# Reading a minibinder's interface with a HIRAN domain-containing protein

The binder covers a surface of the target, a bacterial HIRAN domain-containing protein, where a short strand lies between loops and a helical patch. All structures and binding effects here are computed rather than measured, and may be mistaken.

Target sequence: MKPHKTQTLFLAWQDYKSRLWFPIGRLTFDGKRYQFVYLKGGKDAERKSGFKPLVCFPQWDEVYYSNHLFPVFANRLMSRSRPEYKNFVKRLNIPFDKEDPMVLLARSEGKRETDALTVFPFPEVNEEGKYELCFFAHGLPYLPKGAISRIEKFQVGDKLWLAHEFQNEYDPKALAFTTQEHYIVGYCPRYLLSNVFDILMQSPELVDVRVEHINHSSIPLRFRLLCKMTYSTLDGLQPFSQTEYQPIVTNKN

Starting binder: MKRRALVFVQFEDSEDPLGIEVKEYPVLSDESEEIIMKIAREASEKHGRKVKRTNVRYLAPGENA

A model of the two together, with the target as the first chain:
């Protein structure tokens, strides 16, 4: 049996009143079992926005284990028994031989209309030693029709450029994806901004975004444009190393 | 820190943004907002059109504008 590389996802919560956004938890899978821990960002969410521990994880300082994906995460995925399941996986652009719950959660972001939770991955390191991840571009429903038509003309491998949108009413660090002829074709997911924004400002050549897949016009816009981002950090810093991403639980007692 | 940048000005009545190169754009500085607002105002006056939004692309060394 070959060793399984640990898969890591983060869980974030957005307070609908203040629009503040917090990383609250970390989910890992080592090939045998799942682990969940709360992050220090979860205590920030409690202090600033009244966030309460999830019912299934009632203690801030406990490590939770399971041989099966915890229901709070599993319930964000379409059941394998539904006839629509194969099309769900296909629209996520995930080969069936690589289909697994952690990959599906990462690609779908685990969003539901009934709560403000989002799931996103720690990036892989590719063969060139760069951080790499795939995600759907955000914000497509708010684009003009000309931009949607432009997206339909993409080919896999086409470059997208990042542009800082200073006057974005929702996020002053918002990064738009633009074409060479300057059309805005989507937005970078919020969870990437903390890692990518400063790199882009200092050394834009270290960040590369390419079109990975374009779904047909019959597929909802939130799954239309799949991007692949690769980037290098300066000074060997790891992504998501800020204090709010650190586990609350420690083993140093 | 200063860097070559492209400032894109999108007008409310057009999907075709106007690109303006800034040779010494002050990155992460209070001055950057003033430069953006000046560029947007000048573009609005020159073209007789209302600006909807601006974006800034930071250029890599040697990158074509």
């Amino acid at each position: 049996m070959k060793p399984h590389k640990t898969q890591t996802l983060f869980l974030a919560w957005q307070d609908y009143k203040s629009r503040l956004w917090f990383p609250i938890g970390r989910l890992t899978f080592d090939g045998k079992r799942y682990q969940f821990v709360y992050l220090k960002g979860g205590k920030d969410a409690e202090r600033k926005s009244g966030f309460k521990p999830l019912v299934c994880f009632p203690q801030w300082d406990e490590v939770y284990y399971s041989n099966h994906l915890f229901p709070v995460f599993a319930n964000r995925l379409m059941s394998r028994s539904r006839p629509e399941y194969k099309n769900f996986v296909k629209r996520l652009n995930i080969p069936f031989d690589k289909e697994d719950p952690m990959v599906l959660l990462a690609r779908s972001e685990g969003k539901r209309e009934t709560d403000a939770l989002t799931v996103f991955p720690f990036p892989e390191v590719n063969e060139e030693g760069k951080y790499e991840l795939c995600f759907f571009a955000h914000g497509l429903p708010y684009l003009p029709k000309g931009a949607i038509s432009r997206i339909e003309k993409f080919q896999v491998g086409d470059k997208l450029w990042l542009a800082h949108e200073f006057q974005n009413e929702y996020d002053p660090k918002a990064l738009a994806f633009t074409t060479q002829e300057h059309y805005i074709v989507g937005y970078c997911p919020r969870y990437l901004l903390s890692n990518v924004f400063d790199i882009l400002m200092q050394s834009p050549e270290l960040v590369d975004v390419r079109v990975e897949h374009i779904n047909h016009s019959s597929i909802p816009l939130r799954f239309r444009l799949l991007c692949k981002m690769t980037y290098s950090t300066l000074d060997g810093l790891q992504p998501f190393s800020q204090t709010e991403y650190q586990p609350i639980v420690t083993n140093k007692n | 820190m200063k860097r070559r940048a492209l400032v894109f000005v999108q007008f409310e009545d057009s999907e075709d943004p106007l690109g303006i190169e800034v040779k010494e754009y002050p990155v992460l500085s209070d001055e950057s907002e003033e430069i953006i607002m000046k560029i947007a105002r000048e573009a609005s006056e020159k073209h007789g059109r209302k600006v909807k939004r601006t974006n800034v692309r930071y250029l890599a060394p040697g990158e074509n504008a």

The binder has 65 residues, so higher numbers always belong to the target. Each mutant is built from and compared with the incumbent, the best design so far, which changes only when a mutant beats it.

## The third strand

Problem: What's the binding verdict on lysine in place of Arg57?

Solution: Unfavorable: weaker predicted binding. Arginine rests against target Trp161 and hydrogen-bonds to Thr178 and the Thr179 backbone; lysine keeps only Trp161. Both are positive, so arginine's longer reach and broader tip probably matter.

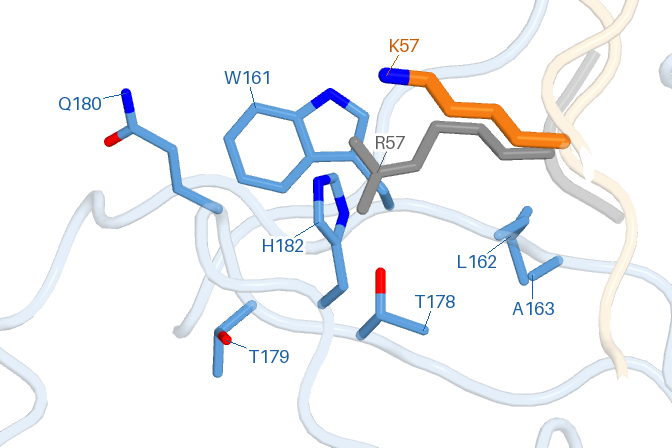
Lysine (orange) in place of Arg57 (gray), with target residues including Trp161, Thr178 and Thr179 in blue. Throughout, dashed lines are the polar contacts of just the one model drawn; only those that persist from model to model count as bonds in the text.

Problem: Would leucine in place of Asn55 make binding worse or better?

Solution: Neither, by prediction. Leucine still touches target Ala163 and Glu165, trading a hydrogen bond to Glu165 for nonpolar contact with Ile184. The changes may cancel.

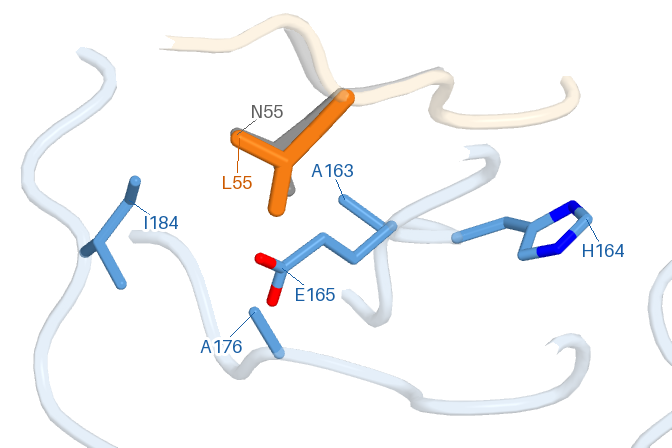
Leucine in place of Asn55, beside target Ala163, Glu165 and Ile184.

## The loop facing the helical patch

Problem: If we put tyrosine in place of Leu28, do we lose predicted affinity?

Solution: No, the model shows a gain, and this becomes the incumbent. Leucine meets only target Met201, whereas tyrosine also reaches His164, Phe166, Lys173 and Phe197. Its ring likely fills this partly aromatic site better.

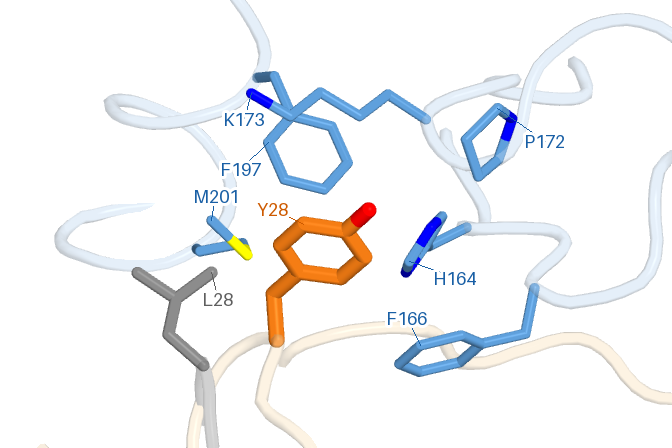
Tyrosine in place of Leu28, among target His164, Phe166, Phe197 and Met201.

Problem: What do alanine in place of Tyr28 and asparagine in place of Met37 together do to binding?

Solution: They leave predicted binding about unchanged. Alanine retains only target Met201, while Asn37, on the binder's helix, turns a glancing contact with Gln167 into a hydrogen bond. That might offset the lost ring, but neither mutation is tested alone. Tyr28 and Met37 stay.

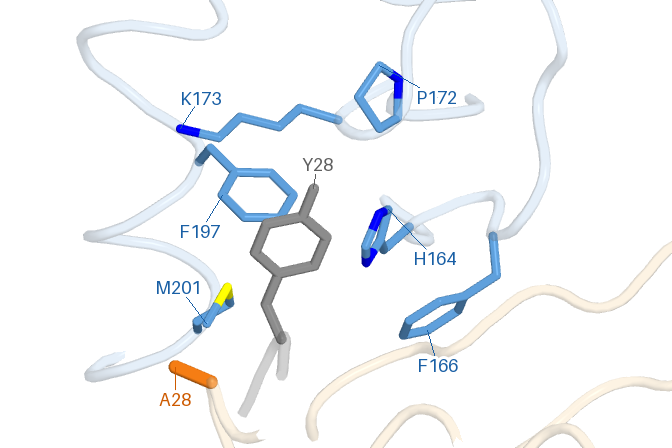
Alanine in place of Tyr28, near target His164, Phe197 and Met201.

## Along and around the third strand

Problem: What verdict would you give asparagine in place of Thr54?

Solution: Unfavorable; computed binding goes down. Threonine hydrogen-bonds to target Gln167, but asparagine merely grazes residues 164 to 167, and neighboring Asn55 loses its bond to Glu165. Being polar is apparently not enough.

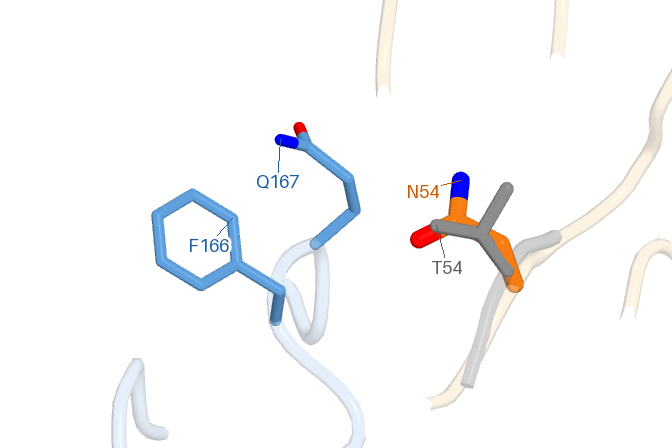
Asparagine in place of Thr54, beside target Phe166 and Gln167.

Problem: Would leucines in place of both Tyr25 and Asn55 be a step backward?

Solution: No, a predicted step forward, and both join the incumbent. Loop position 25 gives up a faint touch on target Phe166. Leu55 loses the Glu165 hydrogen bond but adds His164 and Ile184 to its packing. Leu55 alone makes little difference in the starting design, so the gain could reflect Leu25, the pairing or the changed background.

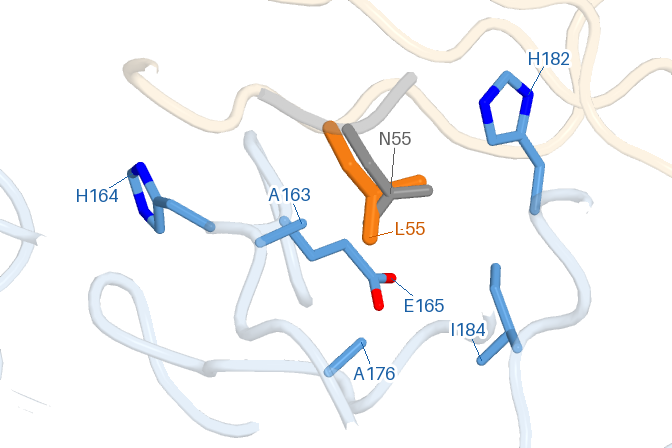
Leucine in place of Asn55, with target Ala163, His164, Glu165 and Ile184.

Problem: What's the binding verdict on alanine in place of Leu55?

Solution: Indifferent: no real change is predicted. Alanine keeps target Ala163 and Glu165 but loses His164 and Ile184, suggesting that those extra contacts are dispensable.

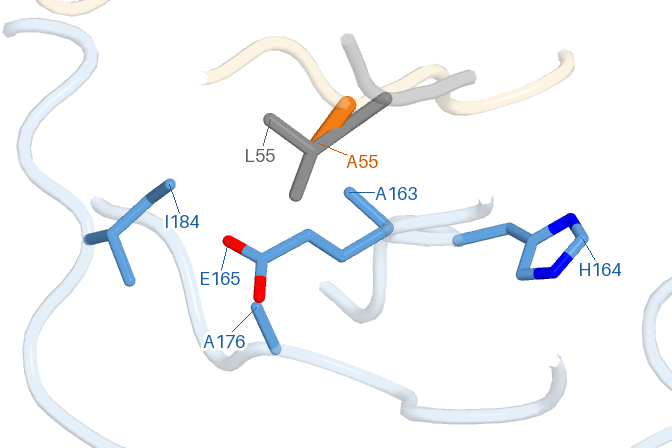
Alanine in place of Leu55, near target Ala163, Glu165 and Ile184.

Problem: Hypothetically, would arginine in place of Ala60 make binding worse or better?

Solution: Worse, in the model. Either residue at this loop position lies against target Glu205, but arginine brings positive charge close to Lys159. Repulsion is a plausible cause.

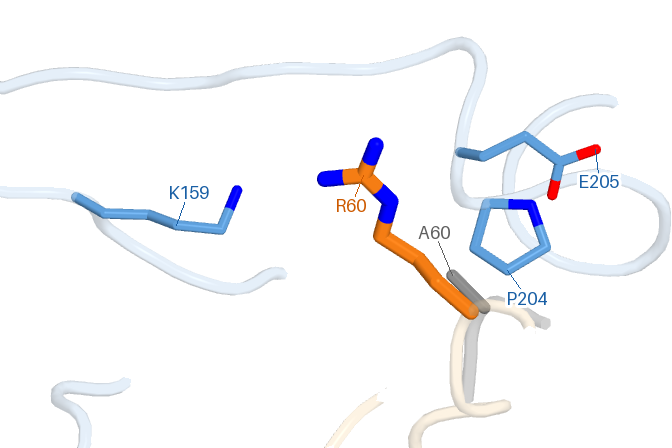
Arginine in place of Ala60, with target Lys159 and Glu205.

## Across the binder's strands

Problem: With lysine in place of Phe8 and phenylalanine in place of Tyr58, do we lose predicted affinity?

Solution: Yes, predicted affinity falls sharply. On the first strand, Lys8 keeps touching target His182 and hydrogen-bonds to it, but loses Ala163. On the third, Phe58 loses tyrosine's contact with Met201 and only brushes Pro204. A partly buried charge, lost packing or both could be responsible.

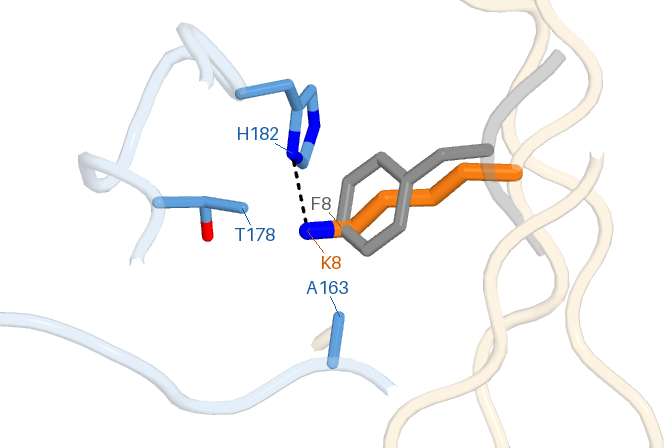
Lysine in place of Phe8, near target Ala163, Thr178 and His182.

Problem: Can you explain what isoleucine in place of Val56 does to binding?

Solution: Modelled binding stays about the same. Both residues touch target Phe166 and share a backbone hydrogen bond with His164, against which isoleucine also packs. Such strand pairing uses main-chain atoms, which may explain the tolerance.

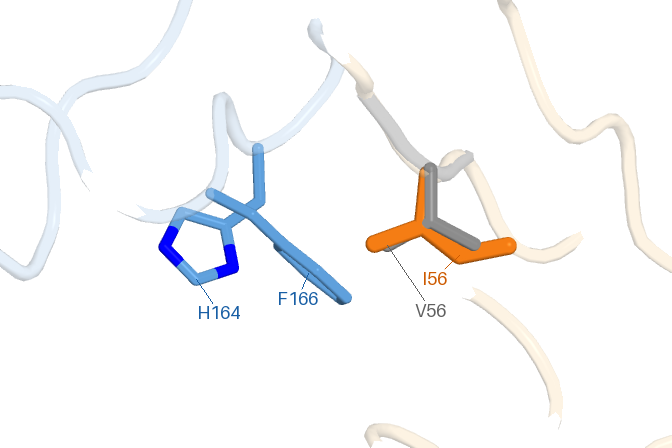
Isoleucine in place of Val56, beside target His164 and Phe166.

Problem: How would you judge lysine in place of Arg57 in the present incumbent?

Solution: Unfavorably; expected binding drops. Here arginine lies along target Trp161, Leu162 and Ala163, and lysine misses Leu162. The lost contacts differ from before, but again suggest that arginine's shape matters.

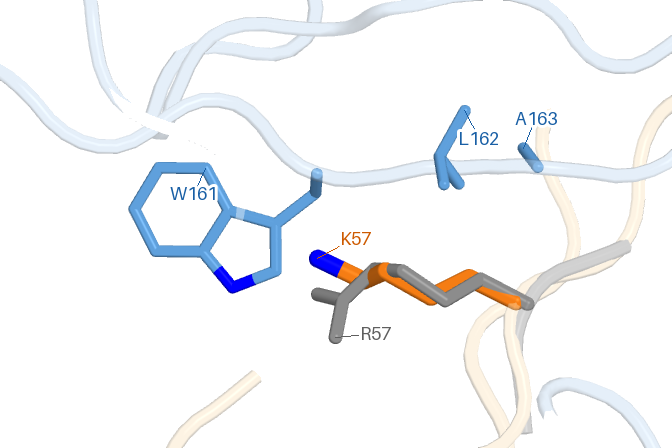
Lysine in place of Arg57, with target Trp161, Leu162 and Ala163.

Problem: Would tyrosine in place of Leu55 set this binder back?

Solution: No, the prediction is more like standing still. Tyrosine exchanges target His164 for Ala176 and hydrogen-bonds to Glu165. The site seems to accept a ring without rewarding it.

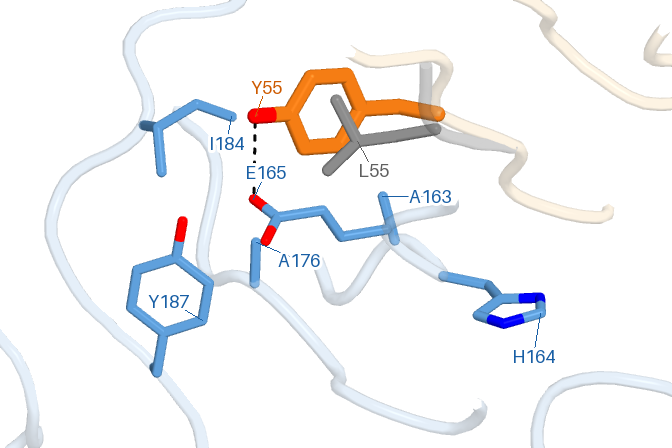
Tyrosine in place of Leu55, near target Glu165, Ala176 and Ile184.

Problem: Do isoleucines in place of both Tyr28 and Arg57 cost predicted affinity?

Solution: Yes, computed affinity falls. In the loop, Ile28 loses tyrosine's hold on target His164, Phe197 and Met201 and finds no lasting replacement. Ile57 keeps Trp161 and Ala163 but loses Leu162. Either loss could contribute.

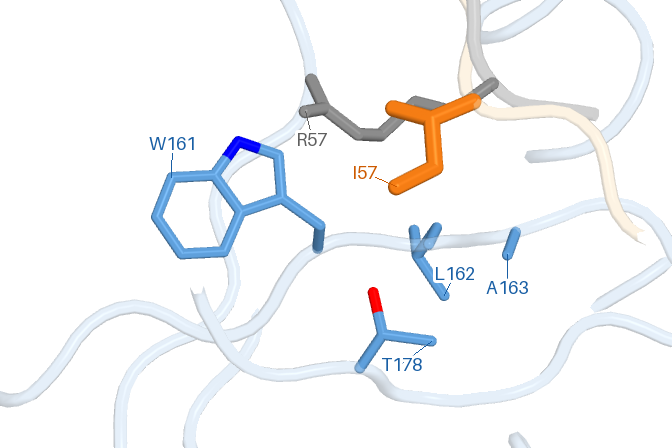
Isoleucine in place of Arg57, beside target Trp161, Leu162 and Ala163.

Problem: What does isoleucine in place of Phe8 do to binding?

Solution: It enhances predicted binding and joins the incumbent. Isoleucine keeps target His182 but loses Ala163, so its own contacts do not explain the gain. Shifts elsewhere may help: binder Leu6 now meets His182, and Arg3 gains hydrogen bonds to the backbones of Leu200 and Met201.

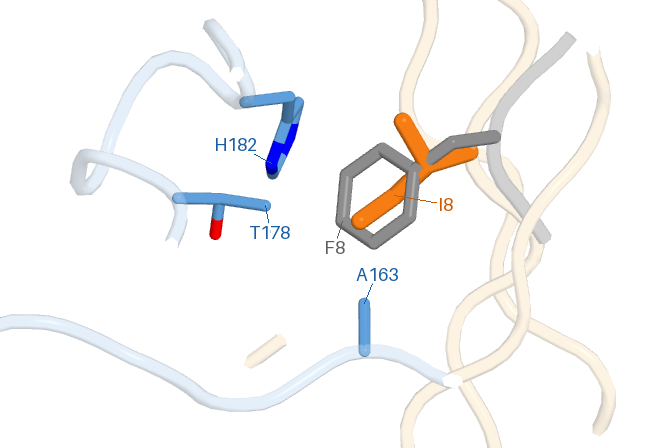
Isoleucine in place of Phe8, with target Ala163, Thr178 and His182.

Problem: What verdict would you give histidine in place of Leu55?

Solution: Neutral; predicted binding is flat, so leucine stays. Histidine loses target Ala163 but hydrogen-bonds to Glu165, apparently another even trade.

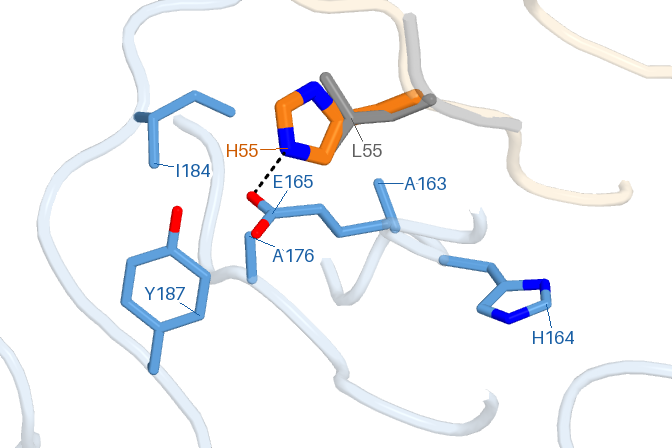
Histidine in place of Leu55, near target His164, Glu165 and Ile184.

## The whole interface

The best design carries Ile8, Leu25, Tyr28 and Leu55. It is predicted to bind far better than the start, with a confidently modelled interface.

Final binder: MKRRALVIVQFEDSEDPLGIEVKELPVYSDESEEIIMKIAREASEKHGRKVKRTLVRYLAPGENA

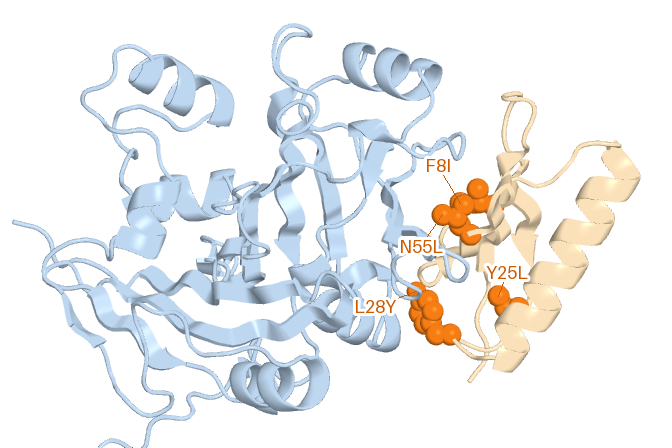
The final complex, with the target pale blue, the binder pale orange and side chains that differ from the start as orange spheres.

The predictions favor a binder strand paired with target His164 through the backbone of position 56, flanked by threonine at 54 and arginine at 57. They prefer tyrosine to leucine at 28, against target His164, Phe197 and Met201, and branched, nonpolar isoleucine to phenylalanine at 8, beside His182. Position 55 tolerates small, large and polar side chains, while Leu25 has support only alongside Leu55.

They disfavor lysine at 57, asparagine at 54, arginine at 60 near target Lys159, paired isoleucines at 28 and 57, and especially lysine at 8 combined with phenylalanine at 58.